Biochemist: The surface this antibody Fv covers is a patch of strands and loops, mixing acidic and hydrophobic side chains, on an ATPase F1/V1/A1 complex alpha/beta subunit N-terminal domain-containing protein from an Armatimonadota bacterium.

The target is: MVVGKIWRISGPLVIAENMKGAQVYEVVEVGDEALIGEIIGLEGDRAIIQVYEDTGGLTVGEKVVGTGKPLLPY

The starting design is: VH: EVQLVQSGPEVKKPGASIKVSCRASGYNFSGRVLTWVRQAPGQGLEWMGWILPNIGLINSAQKFQGRVTMTTDTSTSTAYMEVRSLRSDDTAVYYCARFVYRRNSNDAKSYWGQGTLVTVSS VL: DIVMTQSPLSLPVTLGQPASISCRSSRGLLRIDGDTKLNWFQQRPGQSPRRLIHNLSYRDSGVPDRFSGSGSRTDFTLKISRVEAEDVGVYYCMQSLNLLYTFGQGTKVEIK

In silico complex, binder last:
Amino acid sequence: MVVGKIWRISGPLVIAENMKGAQVYEVVEVGDEALIGEIIGLEGDRAIIQVYEDTGGLTVGEKVVGTGKPLLPY
Amino acid sequence: EVQLVQSGPEVKKPGASIKVSCRASGYNFSGRVLTWVRQAPGQGLEWMGWILPNIGLINSAQKFQGRVTMTTDTSTSTAYMEVRSLRSDDTAVYYCARFVYRRNSNDAKSYWGQGTLVTVSS
Amino acid sequence: DIVMTQSPLSLPVTLGQPASISCRSSRGLLRIDGDTKLNWFQQRPGQSPRRLIHNLSYRDSGVPDRFSGSGSRTDFTLKISRVEAEDVGVYYCMQSLNLLYTFGQGTKVEIK
């Protein structure tokens, strides 16, 4: 299980840092509202996350918590 | 203000199906999870599942998979929950709910529909 | 599935006295980020439920401070410091670990 933080917010996309050990397609909880998201890319220790809920209340520095599992079976 | 208004009570026979509606207002319906919970008479709360309207993503309790369908119509901000092949033990009040969550904060709240009584009897 | 077990199932109380409701989970609810995914709900007679407590100990908006939640890995307690007449109803714990939810069976609180 990985705990990182929001580095950048761009509409429904969130880039989180400190995400070493996270996996593509991993379900994550994004921000203090624990919004449902999915890792769609990894770049170094950063994860590119598609957030499936409204990101309007998020701010940079909020936690991102990896679940270690995909939402849907492959 | 957030409001969830459900369809009225219904009486059904075993083997029929029921579709309960939940009309949402006061928030961005398509971008937020909506949860379904039921309560048999004199019994406790039972989580059925949730749906994320904008992409149709569903997570549900295993006992309901195969008989329960959750859908939404984002143009009317309305969620639907259908139970097929009704049995007498499906008699319950069915609730829709929105759980606003904020980590480490007292700025959080739950919103519930008024409940829909579904009675299954021969 | 995570099983949530409440005790007692029926709790007669005296106005102005403290009350305590226990809940146990079949597995630990503490995550590595420090969040404990345990919630408490209240359902007054004839009403829809409402959430009282989220993440173990955080009161929801508008919930009186006489309600408090505490606990450890698998053992949790809801306390009412001084019971008021409006506190009559059924109380449920609920785990929210991994986006799957399970309610306890409920504790009915009623005035003696």

Structural biologist: All the structures and outcomes here are computed, and none is confirmed by experiment. Numbering runs sequentially along each chain and follows no antibody scheme.

Biochemist: What does light-chain R31A, in CDR-L1, do?

Structural biologist: It scores far below the starting design. The arginine forms a salt bridge with target E29, and with alanine the antibody cannot be placed reliably on the target. Losing a polar side chain beside that acid may be the trouble, but without a dependable structure I cannot blame the salt bridge itself.

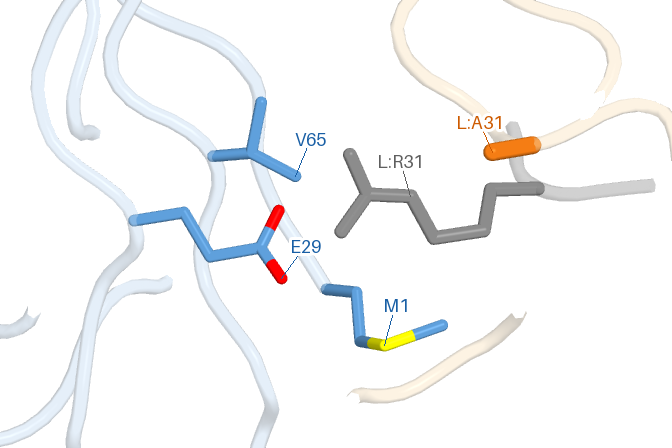
Light-chain R31A, with the old side chain in gray, the new one in orange, and target M1, E29 and V65 in blue. Throughout, dashed lines are the polar contacts of just the one model drawn; only those that persist from model to model count as bonds in the text.

Biochemist: And heavy-chain N54P, in CDR-H2?

Structural biologist: That is predicted to weaken binding. The asparagine hydrogen-bonds to the backbone of target Y52, while proline makes no lasting contact. Heavy-chain N28 and G31 also lose their hydrogen bonds to target D54, although heavy-chain R32 gains a salt bridge with target E53. Proline's restricted backbone may shift how the neighbouring loops sit.

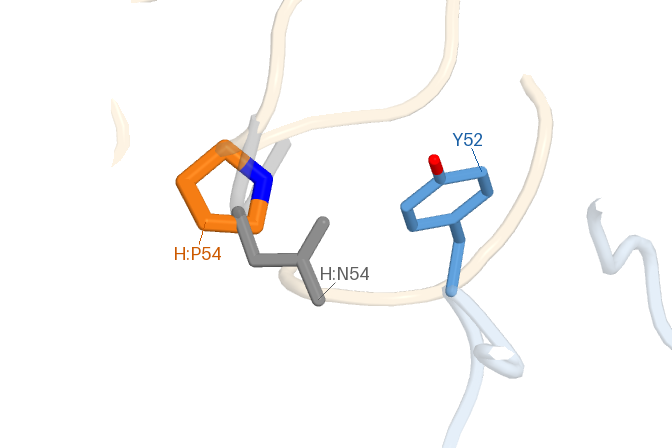
Heavy-chain N54P beside target Y52.

Biochemist: Back in CDR-L1, how does light-chain I32L fare?

Structural biologist: Predicted affinity is about the same, so the starting design remains the running best. Isoleucine rests against target M1 and V3, whereas leucine, which branches farther from the backbone, keeps only M1. The contact with V3 seems dispensable here.

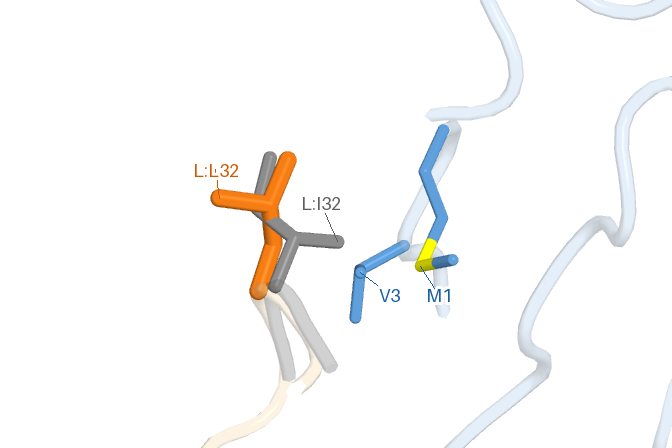
Light-chain I32L with target M1 and V3.

Biochemist: What about light-chain I32M?

Structural biologist: It scores level with the running best and is not kept. Methionine also lies against target M1 and gives up V3. This position apparently accepts hydrophobic side chains of several shapes.

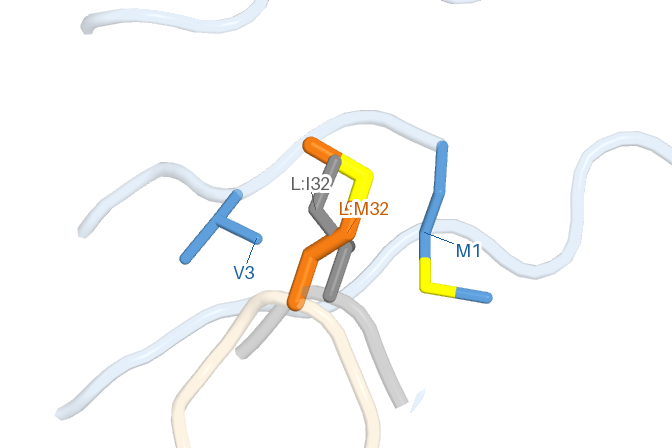
Light-chain I32M with target M1 and V3.

Biochemist: What happens next door, with light-chain D33T?

Structural biologist: The mutation is predicted to be very harmful. Aspartate sits against target V3 and V65, with a backbone hydrogen bond to target K63. The threonine variant yields no trustworthy arrangement of the complex. Its branching close to the backbone might crowd this spot or distort the loop, but that is conjecture.

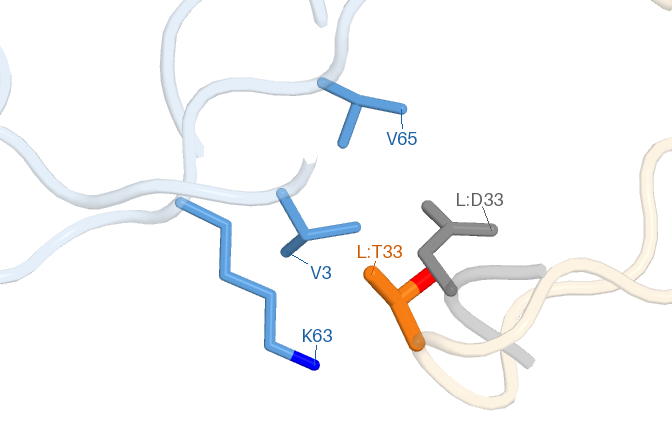
Light-chain D33T near target V3, K63 and V65.

Biochemist: How does light-chain R31N compare with the running best?

Structural biologist: It is predicted to be harmless, with no gain, so arginine stays. The salt bridge gives way to glancing contact with target E29 and V65, and light-chain D33 ends up near the like charge of E29. The bridge therefore looks optional. Perhaps asparagine preserves some polarity or bulk that alanine lacks.

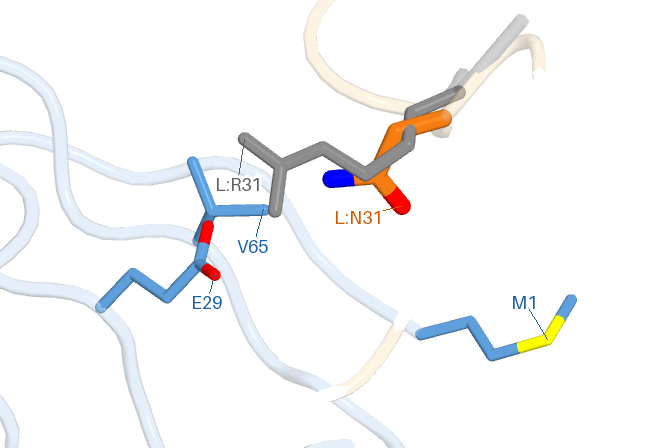
Light-chain R31N near target M1, E29 and V65.

Biochemist: Moving to CDR-L3, what does light-chain L99F do?

Structural biologist: It is predicted to strengthen binding and becomes the running best. Leucine only grazes target V27 and E29, while phenylalanine presses against both and reaches L35 and I36. Elsewhere, light-chain K37 gains a salt bridge with target E29, light-chain N98 meets target T67, and heavy-chain V33 meets target E53. The broad ring probably fills space over these largely hydrophobic strands and helps both chains settle.

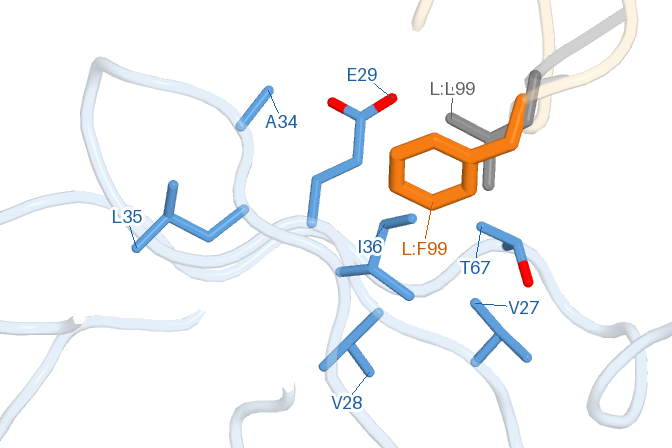
Light-chain L99F among target residues including V27, E29, L35 and I36.

Biochemist: With that phenylalanine in place, what about heavy-chain Y101R in CDR-H3?

Structural biologist: Predicted affinity hardly moves, and tyrosine stays. Its ring lies against target E33 and A34. Arginine instead hydrogen-bonds to the backbone of A34 and forms a salt bridge with target E53. A positive charge suits these acidic loops, but lost packing and the cost of shedding water may cancel the benefit.

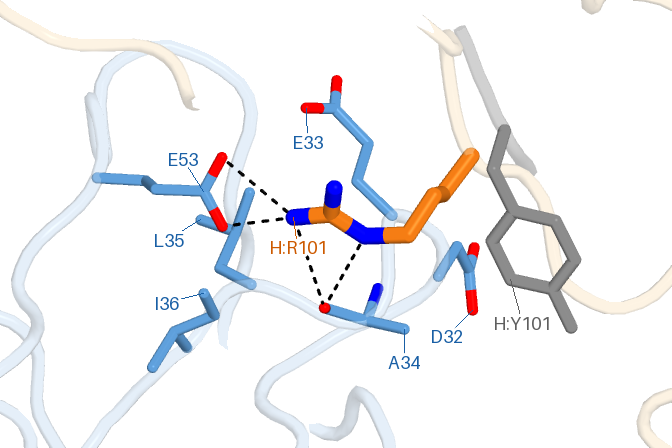
Heavy-chain Y101R with target residues including E33, A34 and E53.

Biochemist: And heavy-chain I55F, in CDR-H2?

Structural biologist: This variant scores above the running best and replaces it. Isoleucine contacts target Y52, and phenylalanine extends that to Q50. Heavy-chain V33 and L52 now meet target I36, and heavy-chain W50 meets target L71, though heavy-chain N54 loses its hydrogen bond to target Y52. The wider packing seems to outweigh that loss, which also suggests that the earlier proline costs more than just this bond.

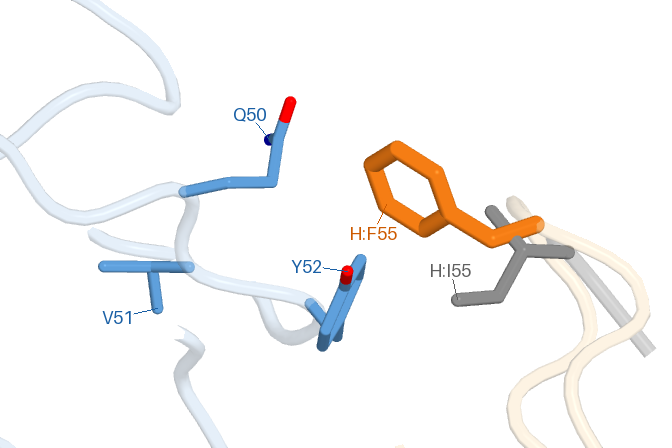
Heavy-chain I55F beside target Q50, V51 and Y52.

Biochemist: Carrying both phenylalanines, how does light-chain D33G do?

Structural biologist: It scores about the same and is not adopted. Glycine gives up the aspartate's packing against target V3 and V65 but makes a backbone hydrogen bond to target K63. Light-chain R31 loses its salt bridge with target E29. The aspartate side chain thus seems unnecessary, which fits a shape problem for threonine, although the two variants have different backgrounds.

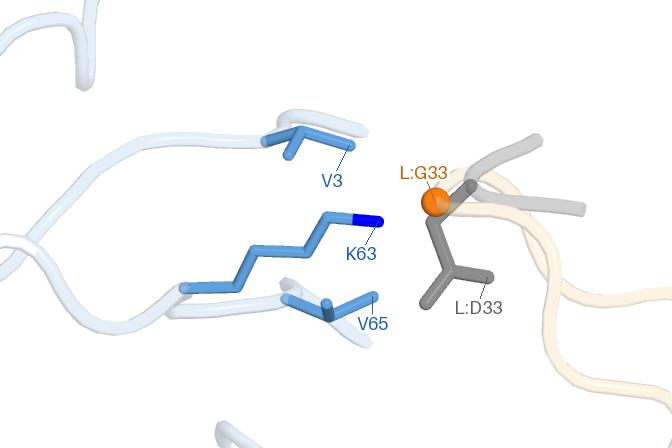
Light-chain D33G near target V3, K63 and V65.

Biochemist: What is the effect of heavy-chain F55K?

Structural biologist: Predicted affinity is far lower. Lysine still lies along target Y52 but loses Q50, and heavy-chain L52 comes away from target I36. Heavy-chain N54 recovers its hydrogen bond and heavy-chain R103 gains a salt bridge with target D32, yet these do not compensate. A flexible, charged chain is probably a poor substitute for a flat ring against that tyrosine.

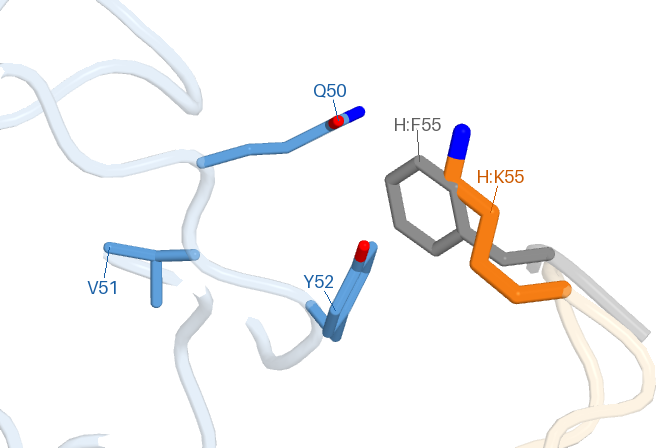
Heavy-chain F55K beside target Q50, V51 and Y52.

Biochemist: And light-chain R27K, in CDR-L1?

Structural biologist: It is predicted to be neutral, and the running best stands. Arginine sits near the similarly charged target K69, while lysine has no persistent contact with the target. Any repulsion at this edge of the interface is probably too small to matter.

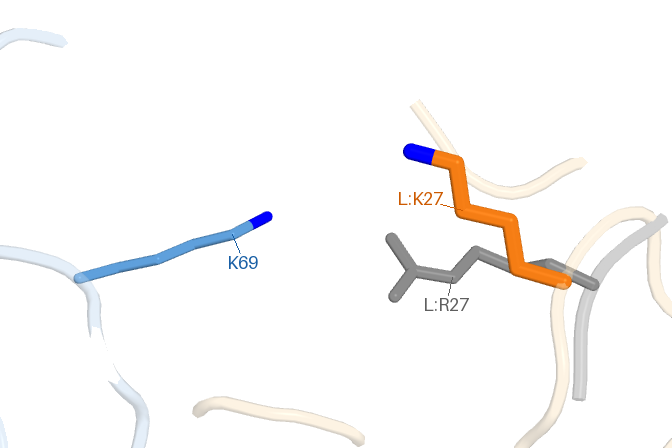
Light-chain R27K with target K69.

Biochemist: What about heavy-chain F55L?

Structural biologist: It scores below the running best. Leucine keeps the contact with target Y52 but not Q50, and heavy-chain V33 and L52 both lose target I36. Light-chain D35 is no longer near the like charge of target E29, but that does not rescue the variant. Since isoleucine, leucine and lysine all miss Q50, I infer that the ring's size and shape matter beyond hydrophobicity alone.

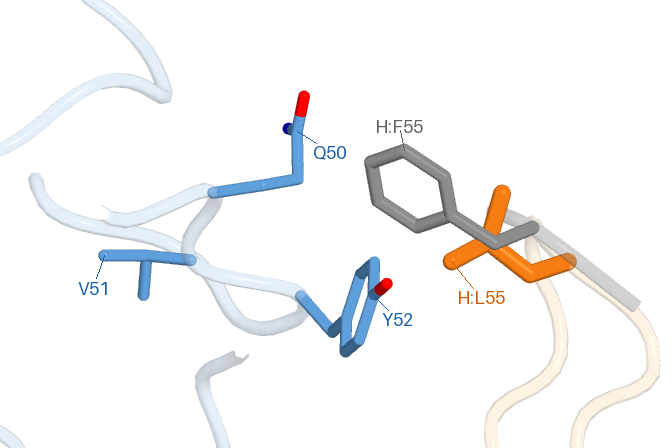
Heavy-chain F55L beside target Q50, V51 and Y52.

Biochemist: How does heavy-chain Y101W fare?

Structural biologist: Predicted binding is essentially unchanged, so tyrosine stays again. Its packing against target E33 and A34 is replaced by a light brush with D32 and E33. Meanwhile, light-chain R31 trades contact with target V65 for a hydrogen bond to the backbone of target G66. With arginine also tolerated, this CDR-H3 position seems permissive, at least among large side chains.

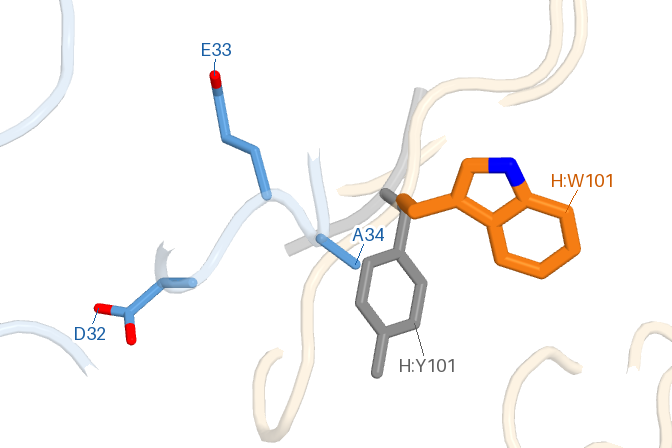
Heavy-chain Y101W with target D32, E33 and A34.

Biochemist: What does heavy-chain I58F, in CDR-H2, do?

Structural biologist: It is predicted to be helpful and is carried forward. Isoleucine has no consistent target contact, and phenylalanine only skims target L72. Farther off, heavy-chain R103 gains a salt bridge with target D32 and light-chain D33 settles against target K63, while heavy-chain L57 loses target L71. The ring's own contact hardly explains the gain, so the effect may be indirect.

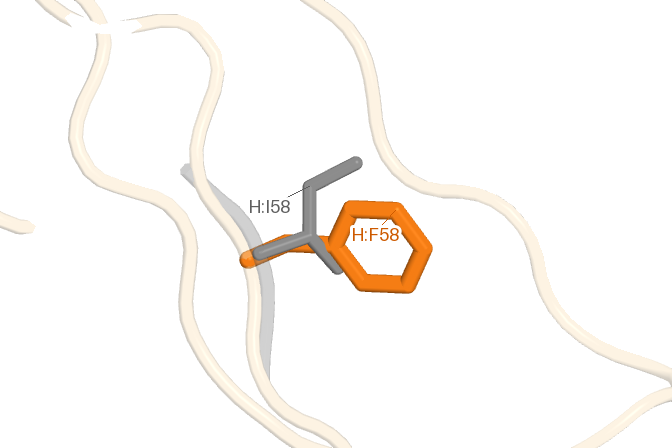
Heavy-chain I58F, with no target residue near enough to be drawn.

Biochemist: And its neighbour, heavy-chain L57M?

Structural biologist: That variant scores on a par with the running best and is left aside. Leucine touches target Y52, and methionine keeps that contact while reaching target L71. Ordering a more flexible side chain may offset the extra packing.

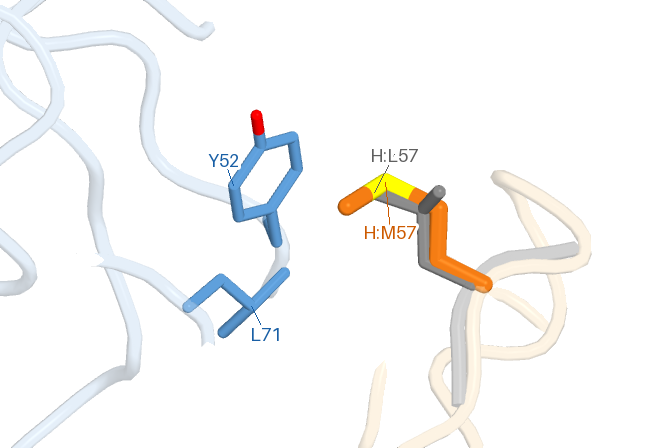
Heavy-chain L57M with target Y52 and L71.

Biochemist: What happens with light-chain F99S?

Structural biologist: It is predicted to weaken binding greatly. In the running best, phenylalanine covers target V27, V28, E29, A34 and I36, and serine holds on to none of them. Light-chain K37 loses its salt bridge with target E29, and light-chain D33 loses its packing against target K63. Light-chain D35 also leaves the vicinity of that glutamate, but any relief is insufficient. A small polar side chain presumably leaves the hydrophobic patch unfilled.

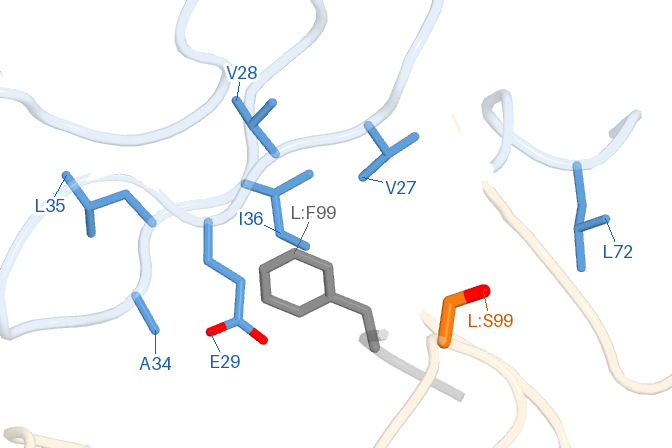
Light-chain F99S among target residues including V27, V28, E29, A34 and I36.

Biochemist: Which design comes out best overall?

Structural biologist: The one combining light-chain L99F with heavy-chain I55F and I58F. It scores far above the starting design, and its interface is predicted with confidence.

Its sequence is: VH: EVQLVQSGPEVKKPGASIKVSCRASGYNFSGRVLTWVRQAPGQGLEWMGWILPNFGLFNSAQKFQGRVTMTTDTSTSTAYMEVRSLRSDDTAVYYCARFVYRRNSNDAKSYWGQGTLVTVSS VL: DIVMTQSPLSLPVTLGQPASISCRSSRGLLRIDGDTKLNWFQQRPGQSPRRLIHNLSYRDSGVPDRFSGSGSRTDFTLKISRVEAEDVGVYYCMQSLNFLYTFGQGTKVEIK

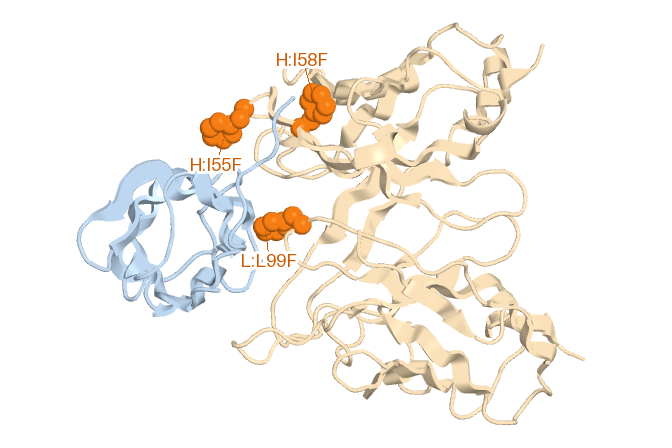
The whole final complex, with the target in pale blue, the binder in pale orange, and the side chains that differ from the start as orange spheres.

Biochemist: So what does this target want from a binder?

Structural biologist: The predictions favor aromatic packing. Phenylalanine at light-chain 99 covers the strands around target V27 and I36, and phenylalanine at heavy-chain 55 spans target Q50 and Y52, with heavy-chain V33, W50 and L52 gathered around target I36. Phenylalanine is also preferred at heavy-chain 58, for less clear reasons.

Around that packing, the modelled interface pairs basic side chains with the target's acids. Heavy-chain R32 and R102 meet target E33, heavy-chain R103 meets target E29 and D32, and light-chain R31 and K37 meet target E29. Most of these positions are not varied, so their individual worth is unknown, and a new salt bridge from heavy-chain 101 brings no net gain. There is latitude for other large residues there, for leucine or methionine at light-chain 32, for asparagine at light-chain 31 and for glycine at light-chain 33.

The predictions most strongly disfavor serine at light-chain 99, lysine at heavy-chain 55, alanine at light-chain 31 and threonine at light-chain 33. They also argue against proline at heavy-chain 54, and against settling for leucine at heavy-chain 55 or light-chain 99, where a ring reaches more of the target.